# Tuning a minibinder against bacterial arsenate reductase

The target is a bacterial arsenate reductase, an enzyme that converts arsenate to arsenite. The site of interest is a surface patch made mostly of loops, with a small helical portion.

Target sequence: MITLWHNPRCSKSRQTLALIEASGTKVKIRRYLEDAPSLAELEAARSALGLSPIAMMRTGEARFKELGLRKDSDDALLMQAMADAPILIERPIAFKGTKAVIGRPPEAVNALLSD

Starting minibinder, 83 residues: SREQLERERRILMRLRDLLRERLDTGSEELERLYRFVQRLIREVERLRRSPEFRRNPERYADEIEGFDDIADEAIYDYRQLTQ

Folding the sequences together gives this model.
């Protein structure tokens, strides 16, 4: 089973979902903009992705600049910012077990679908 | 890149034209989307014409990615409002 942090308004998020569905893998959809991840969930996501906090953020969002964030901001500050403003979270993120990928490009999700 | 930004400009202009054709329906949602798309086109044009971008377009990759995502969202909203 894959959990997908999904934004239906995003084409890459929709394409990633389509790839999961085409594989026959069961998917649990989380509308993370409406059901915001907690800081604990974001820490788990960071660990599963194996990325720095900045690498899982949308730095082009107006909210990023409004909050005074910079690409070299402290990791703890960036993590808290994503908890407070889920629009800052890069989408989609697919989770399977302890692994996660960002579906950019959508085909990155294939790493979770194989075997 | 200059090509990616130009592609987004063309997509937004096409969407603007589609929205303009629907303004006689009286929908406030379509009018708001039309004004939003017009604003977005102006922002894309401002960036496209700026000397800093023309000189060094790779520094604007994050902003261009943002425009791609916003254009995707606008197209999605248009489809929802017209179905």
């Amino acid at each position: 089973m894959i959990t997908l942090w999904h934004n239906p308004r995003c084409s890459k998020s929709r394409q990633t979902l389509a790839l999961i569905e085409a594989s026959g893998t069961k998917v649990k959809i989380r509308r993370y903009l409406e059901d915001a991840p907690s800081l604990a969930e974001l820490e788990a996501a960071r660990s599963a992705l194996g990325l720095s906090p900045i690498a899982m953020m949308r730095t082009g969002e107006a909210r990023f600049k409004e909050l005074g964030l910079r690409k070299d901001s402290d990791d703890a500050l960036l993590m808290q910012a994503m908890a407070d403003a889920p629009i800052l979270i890069e989408r989609p993120i697919a989770f399977k077990g302890t692994k996660a990928v960002i579906g950019r490009p959508p085909e990155a999700v294939n790493a979770l679908l194989s075997d | 890149s200059r090509e990616q930004l130009e592609r987004e400009r063309r997509i937004l202009m096409r969407l603007r034209d589609l929205l303009r054709e629907r303004l006689d329906t009286g929908s406030e949602e379509l009018e708001r989307l039309y004004r939003f798309v017009q604003r977005l086109i102006r922002e894309v044009e401002r960036l496209r014409r700026s000397p800093e971008f023309r000189r060094n377009p790779e520094r604007y990759a994050d902003e261009i990615e943002g425009f791609d995502d916003i254009a995707d969202e606008a197209i999605y909203d248009y489809r929802q409002l017209t179905q």

On the target, loops supply Asn7, Pro8, Arg9, Cys10, Arg58, Thr59, Gly60, Lys71, Glu90, Arg91 and Arg104, while Ser11 and Arg14 are helical. All structures and binding outcomes here are computed predictions, not measurements.

Each candidate carries one mutation in the binder and is compared with the parent sequence, meaning the best design up to that point.

## 1. Isoleucine 70 to serine

Mutating isoleucine 70 to serine, in the binder's fourth helix, is favored by the calculation. The starting design has no reliable placement on the target, whereas this candidate has a defined interface. Ser70 makes no lasting contact with the target, so direct interactions don't explain the gain; losing a bulky hydrophobic side chain may change how the helix sits. This candidate becomes the parent sequence.

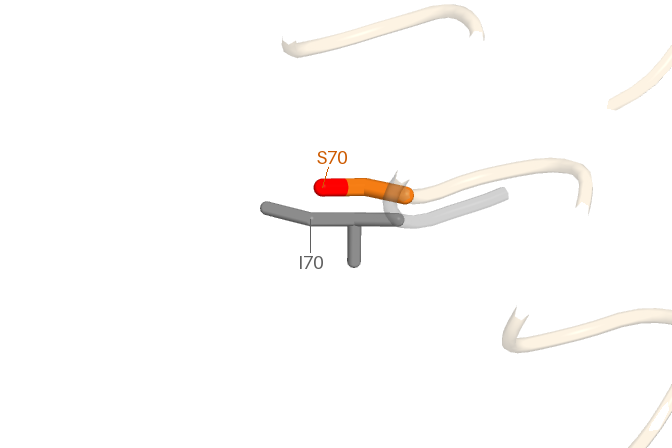
Isoleucine 70 to serine, with the old side chain gray and the new one orange; target residues, blue in the close-ups, are too distant to appear here. In every panel, a dashed line is a polar contact in that particular model; the text follows the consensus of the predictions, so the two can differ.

## 2. Aspartate 69 to tryptophan

With aspartate 69 mutated to tryptophan, predicted affinity falls. In the parent sequence, this helix 4 aspartate forms salt bridges with target Arg58 and Arg104, although it also lies near the like-charged target Glu90. Tryptophan leaves the docking uncertain, probably because a large neutral ring cannot replace a compact carboxylate between arginines. Asp69 stays.

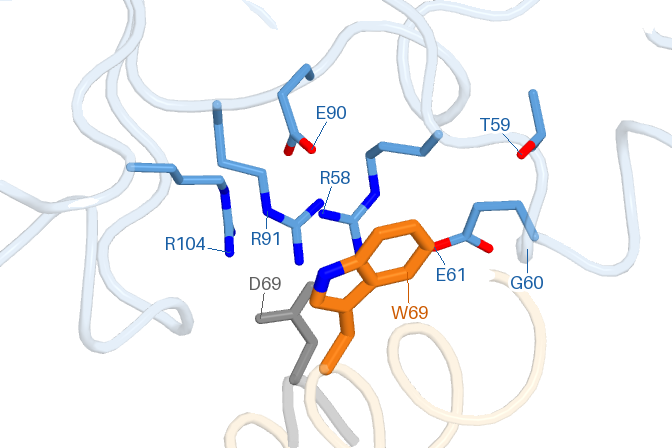
Aspartate 69 to tryptophan, with target residues including Arg58, Glu90, Arg91 and Arg104.

## 3. Glutamate 73 to glutamine

The glutamate 73 to glutamine candidate scores below the parent sequence. One turn along from Asp69, binder Glu73 rests against target Arg9 and pairs with the charges of Arg9 and Arg91. Glutamine has nearly the same shape and can still hydrogen bond, yet no dependable complex emerges. That points to the negative charge as the useful feature, and Glu73 is retained.

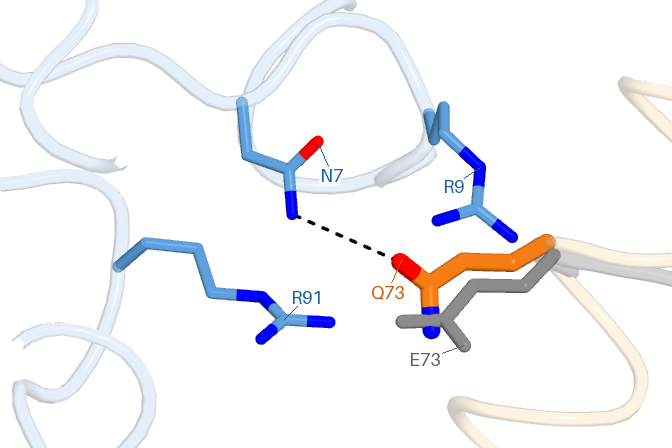
Glutamate 73 to glutamine, beside target Asn7, Arg9 and Arg91.

## 4. Aspartate 68 to leucine

Changing aspartate 68 to leucine leaves predicted binding about the same. The aspartate, on helix 4, has a salt bridge to target Lys12, while leucine finds no consistent partner. This ion pair seems to add little, as can happen when charged groups are nearly as well satisfied by water. The mutation is not carried forward.

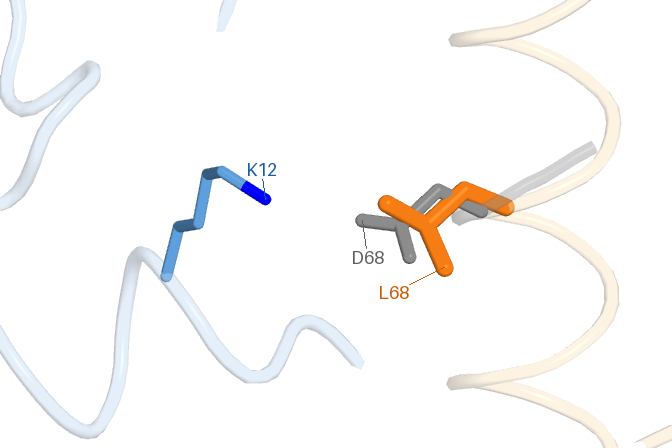
Aspartate 68 to leucine, near target Lys12.

## 5. Glutamate 65 to methionine

Glutamate 65 to methionine scores roughly level with the parent sequence. Glu65, also on helix 4, forms a salt bridge with target Arg104, which methionine only grazes. Either that bridge is worth little, or its benefit is offset by some cost of holding an acid here. The parent sequence is unchanged.

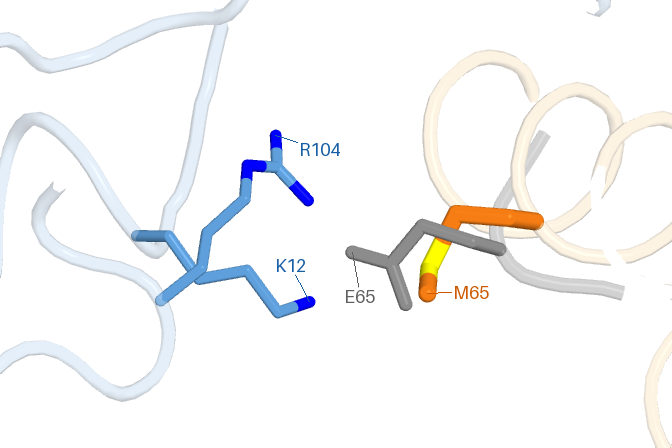
Glutamate 65 to methionine, with target Lys12 and Arg104.

## 6. Aspartate 72 to threonine

The aspartate 72 to threonine candidate underperforms in silico. From helix 4, Asp72 sits against target Ser11 and hydrogen bonds to it; with threonine, the binder's position becomes unreliable. Threonine has a hydroxyl, but its shorter reach and branched shape may keep it from imitating the carboxylate. Asp72 is kept.

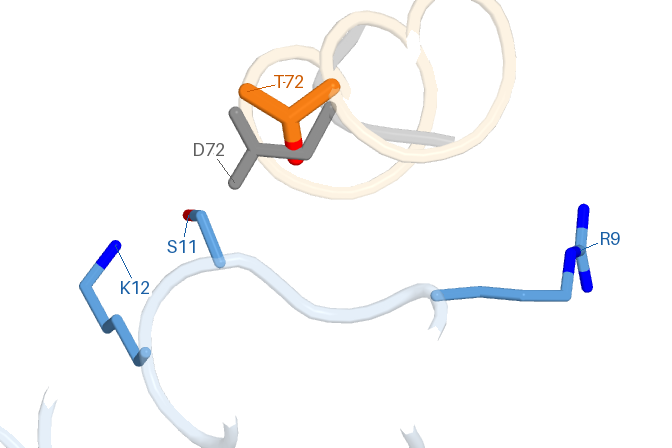
Aspartate 72 to threonine, alongside target Arg9, Ser11 and Lys12.

## 7. Aspartate 77 to glutamate

When aspartate 77 is mutated to glutamate, predicted binding is weaker. Asp77, farther along helix 4, forms a salt bridge with target Arg9. Glutamate preserves the charge and adds just one methylene group, but the candidate has no well-defined binding mode. Side-chain length appears to matter here, and the aspartate remains.

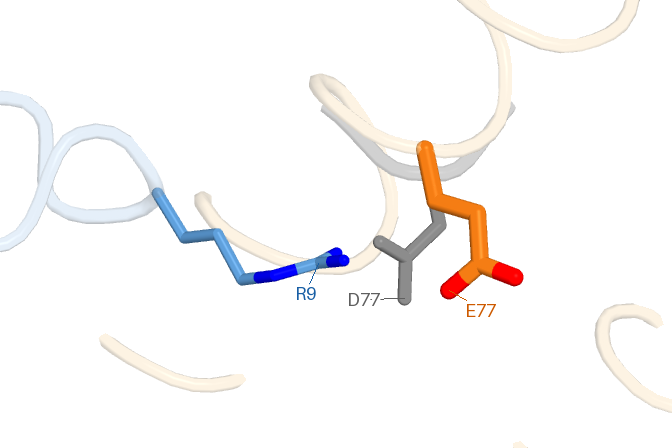
Aspartate 77 to glutamate, next to target Arg9.

## 8. Aspartate 72 to methionine

Mutating aspartate 72 to methionine is disfavored by the calculation. Methionine is a poor substitute for the aspartate's hydrogen bond to target Ser11, and the complex can no longer be modelled with confidence. Since a small polar residue and a long nonpolar one both fall short, the carboxylate itself is probably what suits this spot. The parent sequence stands.

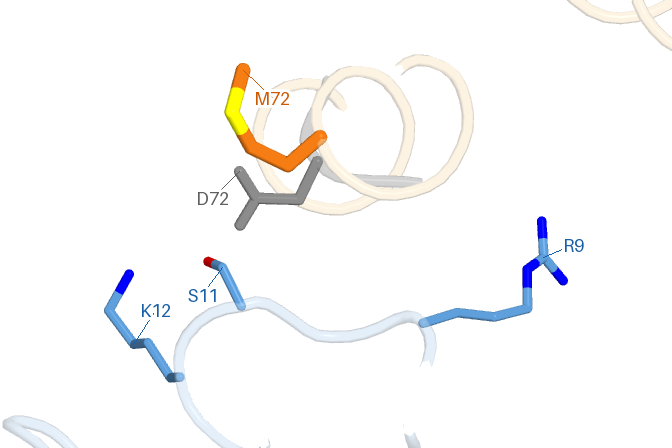
Aspartate 72 to methionine, with target Arg9, Ser11 and Lys12.

## 9. Aspartate 77 to arginine

On changing aspartate 77 to arginine, predicted affinity falls sharply. The acid that pairs with target Arg9 gives way to a long, positive side chain, and no trustworthy docking results. Glutamate changes only the length, whereas arginine also turns attraction into likely repulsion, which would account for the larger loss. The mutation is dropped.

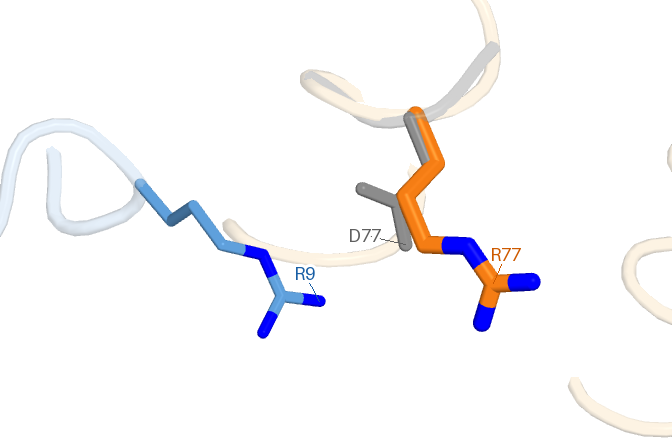
Aspartate 77 to arginine, overlaid on the parent sequence's pose beside target Arg9.

## 10. Glutamate 73 to tryptophan

Glutamate 73 to tryptophan scores far below the parent sequence. An indole ring can stack on arginine, but it cannot reproduce the glutamate's salt bridges to target Arg9 and Arg91, and this candidate lacks a clear placement. Glutamine already suggests that losing the charge is costly; added bulk plausibly makes matters worse. Glu73 stays.

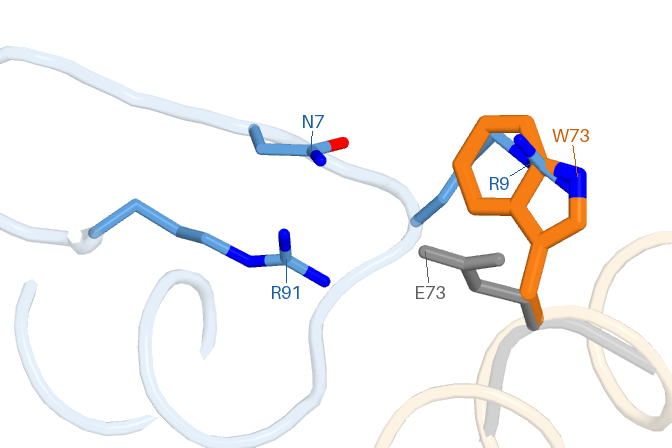
Glutamate 73 to tryptophan, superimposed on the parent sequence's pose with target Asn7, Arg9 and Arg91.

## 11. Isoleucine 11 to valine

Mutating the binder's isoleucine 11 to valine has no appreciable effect on predicted affinity. The position is in helix 1, and neither side chain engages the target consistently. Removing one carbon here appears to be tolerated, but the mutation is not adopted.

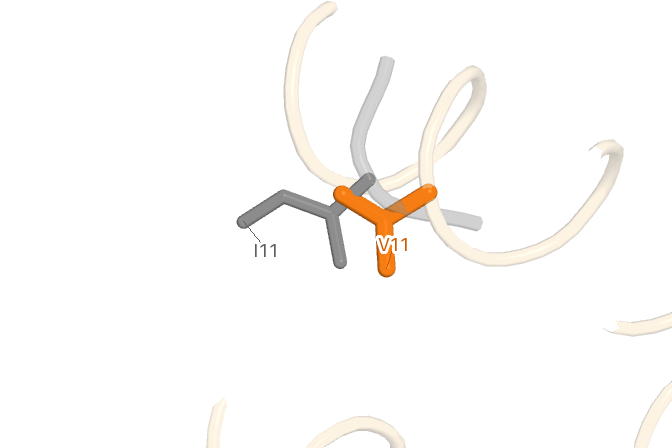
Isoleucine 11 to valine, with no target residue close enough to draw.

## 12. Glutamate 65 to lysine

With glutamate 65 mutated to lysine, predicted affinity rises sharply. The salt bridge to target Arg104 is exchanged for one to target Glu90, an acid among basic residues. Lys65 also lies near target Arg58, Arg91 and Arg104, but any repulsion is apparently outweighed.

Other helix 4 contacts shift too. Binder Asp69 gains a salt bridge to target Arg91 and is no longer close to Glu90. Binder Asp72 adds a hydrogen bond to the backbone of target Ser11, and binder Tyr76 settles against target Pro8. Because methionine at position 65 brings no gain, simply removing the acid seems insufficient. More likely, pairing with Glu90 helps seat the whole helix. This candidate becomes the parent sequence.

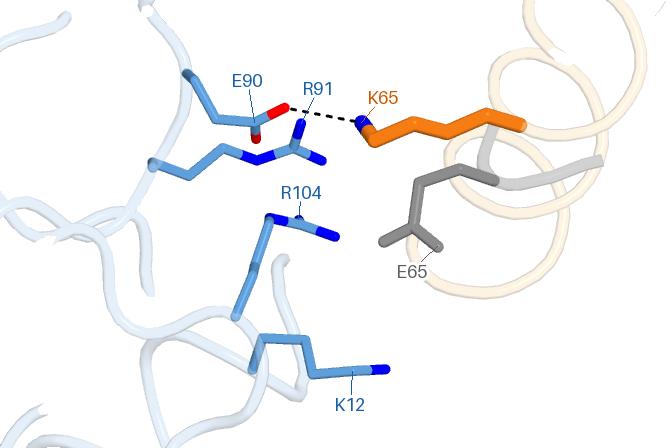
Glutamate 65 to lysine, among target Lys12, Glu90, Arg91 and Arg104.

## 13. Tyrosine 60 to phenylalanine

The tyrosine 60 to phenylalanine candidate performs on a par with the new parent sequence in silico. Although this binder position belongs to helix 4, neither ring holds a contact with the target, so the missing hydroxyl has no evident interface role. Tyr60 is retained.

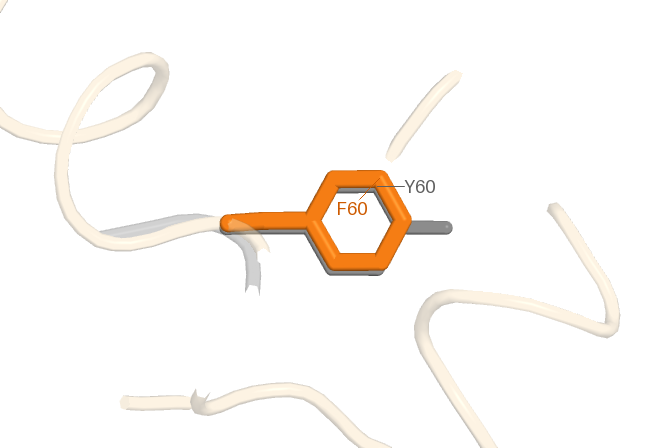
Tyrosine 60 to phenylalanine, with no target residue in drawing range.

## 14. Lysine 65 to aspartate

Changing lysine 65 to aspartate is strongly disfavored by the calculation. The salt bridge to target Glu90 disappears, and the short aspartate finds no stable partner despite the arginines in this region. Binder Asp69 is also back near the negative charge of Glu90. Together with the glutamate and methionine results, this supports a preference for a positive group that reaches Glu90. Lys65 stays.

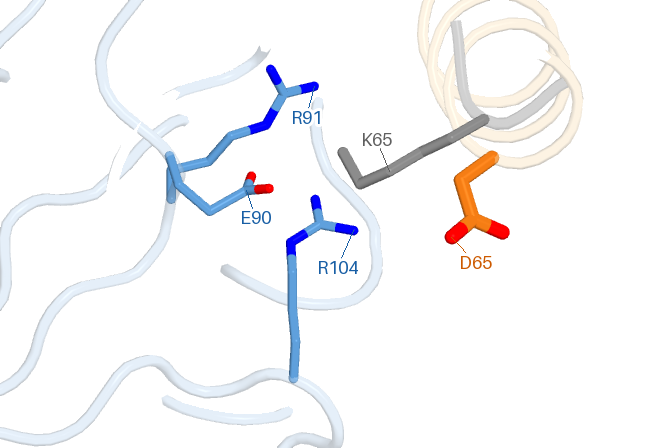
Lysine 65 to aspartate, with target Glu90, Arg91 and Arg104.

## 15. Methionine 13 to leucine

After mutation of methionine 13 to leucine, predicted binding is essentially unchanged. Both are hydrophobic residues that suit a helix, and neither maintains contact with the target from this position in binder helix 1. The parent sequence keeps its methionine.

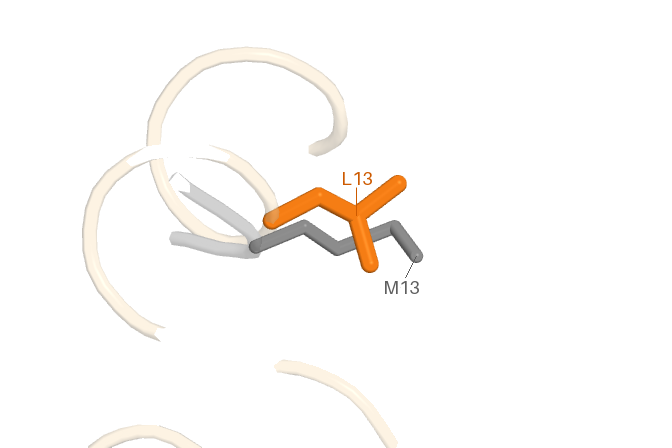
Methionine 13 to leucine, with no target residue near enough to show.

## 16. Tyrosine 76 to glutamate

The tyrosine 76 to glutamate candidate underperforms in silico by a wide margin. Tyr76, on helix 4, lies against target Pro8, Arg9 and Arg14; with glutamate, no convincing bound arrangement is found. Another acid might seem a natural match for those arginines, but the site probably depends on the broad aromatic surface, which fits well against proline rings and arginine side chains. Tyr76 is kept.

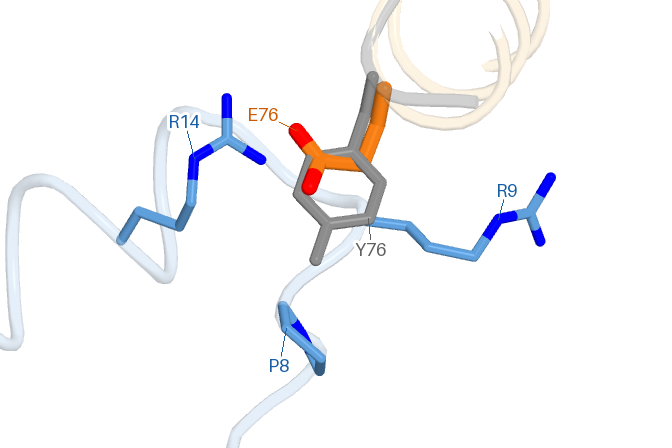
Tyrosine 76 to glutamate, laid onto the parent sequence's pose with target Pro8, Arg9 and Arg14.

## 17. Serine 27 to asparagine

Serine 27 to asparagine is neither favored nor disfavored by the calculation. This swaps one small polar residue for another in a binder loop, where neither has a persistent interaction with the target. The parent sequence remains as it is.

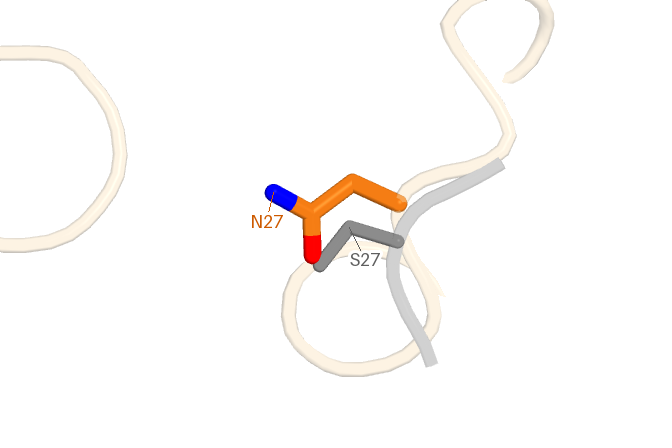
Serine 27 to asparagine, with no target residue close enough to appear.

## The resulting design

The best design overall is candidate 12, which combines isoleucine 70 to serine with glutamate 65 to lysine. It scores far above the starting design, and its interface is predicted with confidence.

Final sequence: SREQLERERRILMRLRDLLRERLDTGSEELERLYRFVQRLIREVERLRRSPEFRRNPERYADEIKGFDDSADEAIYDYRQLTQ

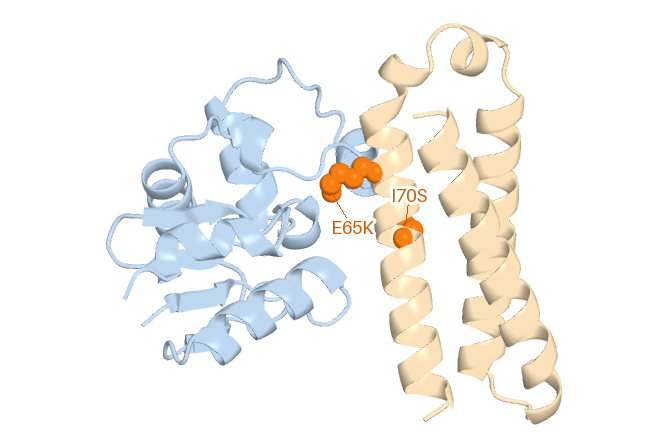
The whole final complex, with the target pale blue, the binder pale orange, and the mutated side chains Ser70 and Lys65 as orange spheres.

## What this target wants from a binder

The predictions favor a single helix that presents acids to the target's arginines and a base to its Glu90. Binder Asp69 pairs with target Arg58, Arg91 and Arg104, while binder Glu73 pairs with target Arg9 and Arg91. At position 77, the short aspartate is preferred over glutamate as a partner for target Arg9. Binder Asp72 supplies hydrogen bonding to target Ser11, including its backbone.

At position 65, the calculation favors lysine, with a long, positive side chain that reaches target Glu90. At position 76, it favors keeping the aromatic ring against target Pro8, Arg9 and Arg14. Serine is preferred to isoleucine at position 70, for reasons the contacts leave open. Binder Asp62 also hydrogen bonds to target Thr59 and forms a salt bridge with target Lys71, though no candidate tests its importance.

The predictions argue against removing the carboxylates at positions 69, 72 and 73, and especially against tryptophan at 73, arginine at 77, or an acid at 65 or 76. The mutations tried at binder positions 11, 13, 27, 60 and 68 make little difference, even though the last removes a salt bridge. Although the site is positive overall, predicted binding is strongest when each side chain suits its immediate neighbors in charge, reach and shape.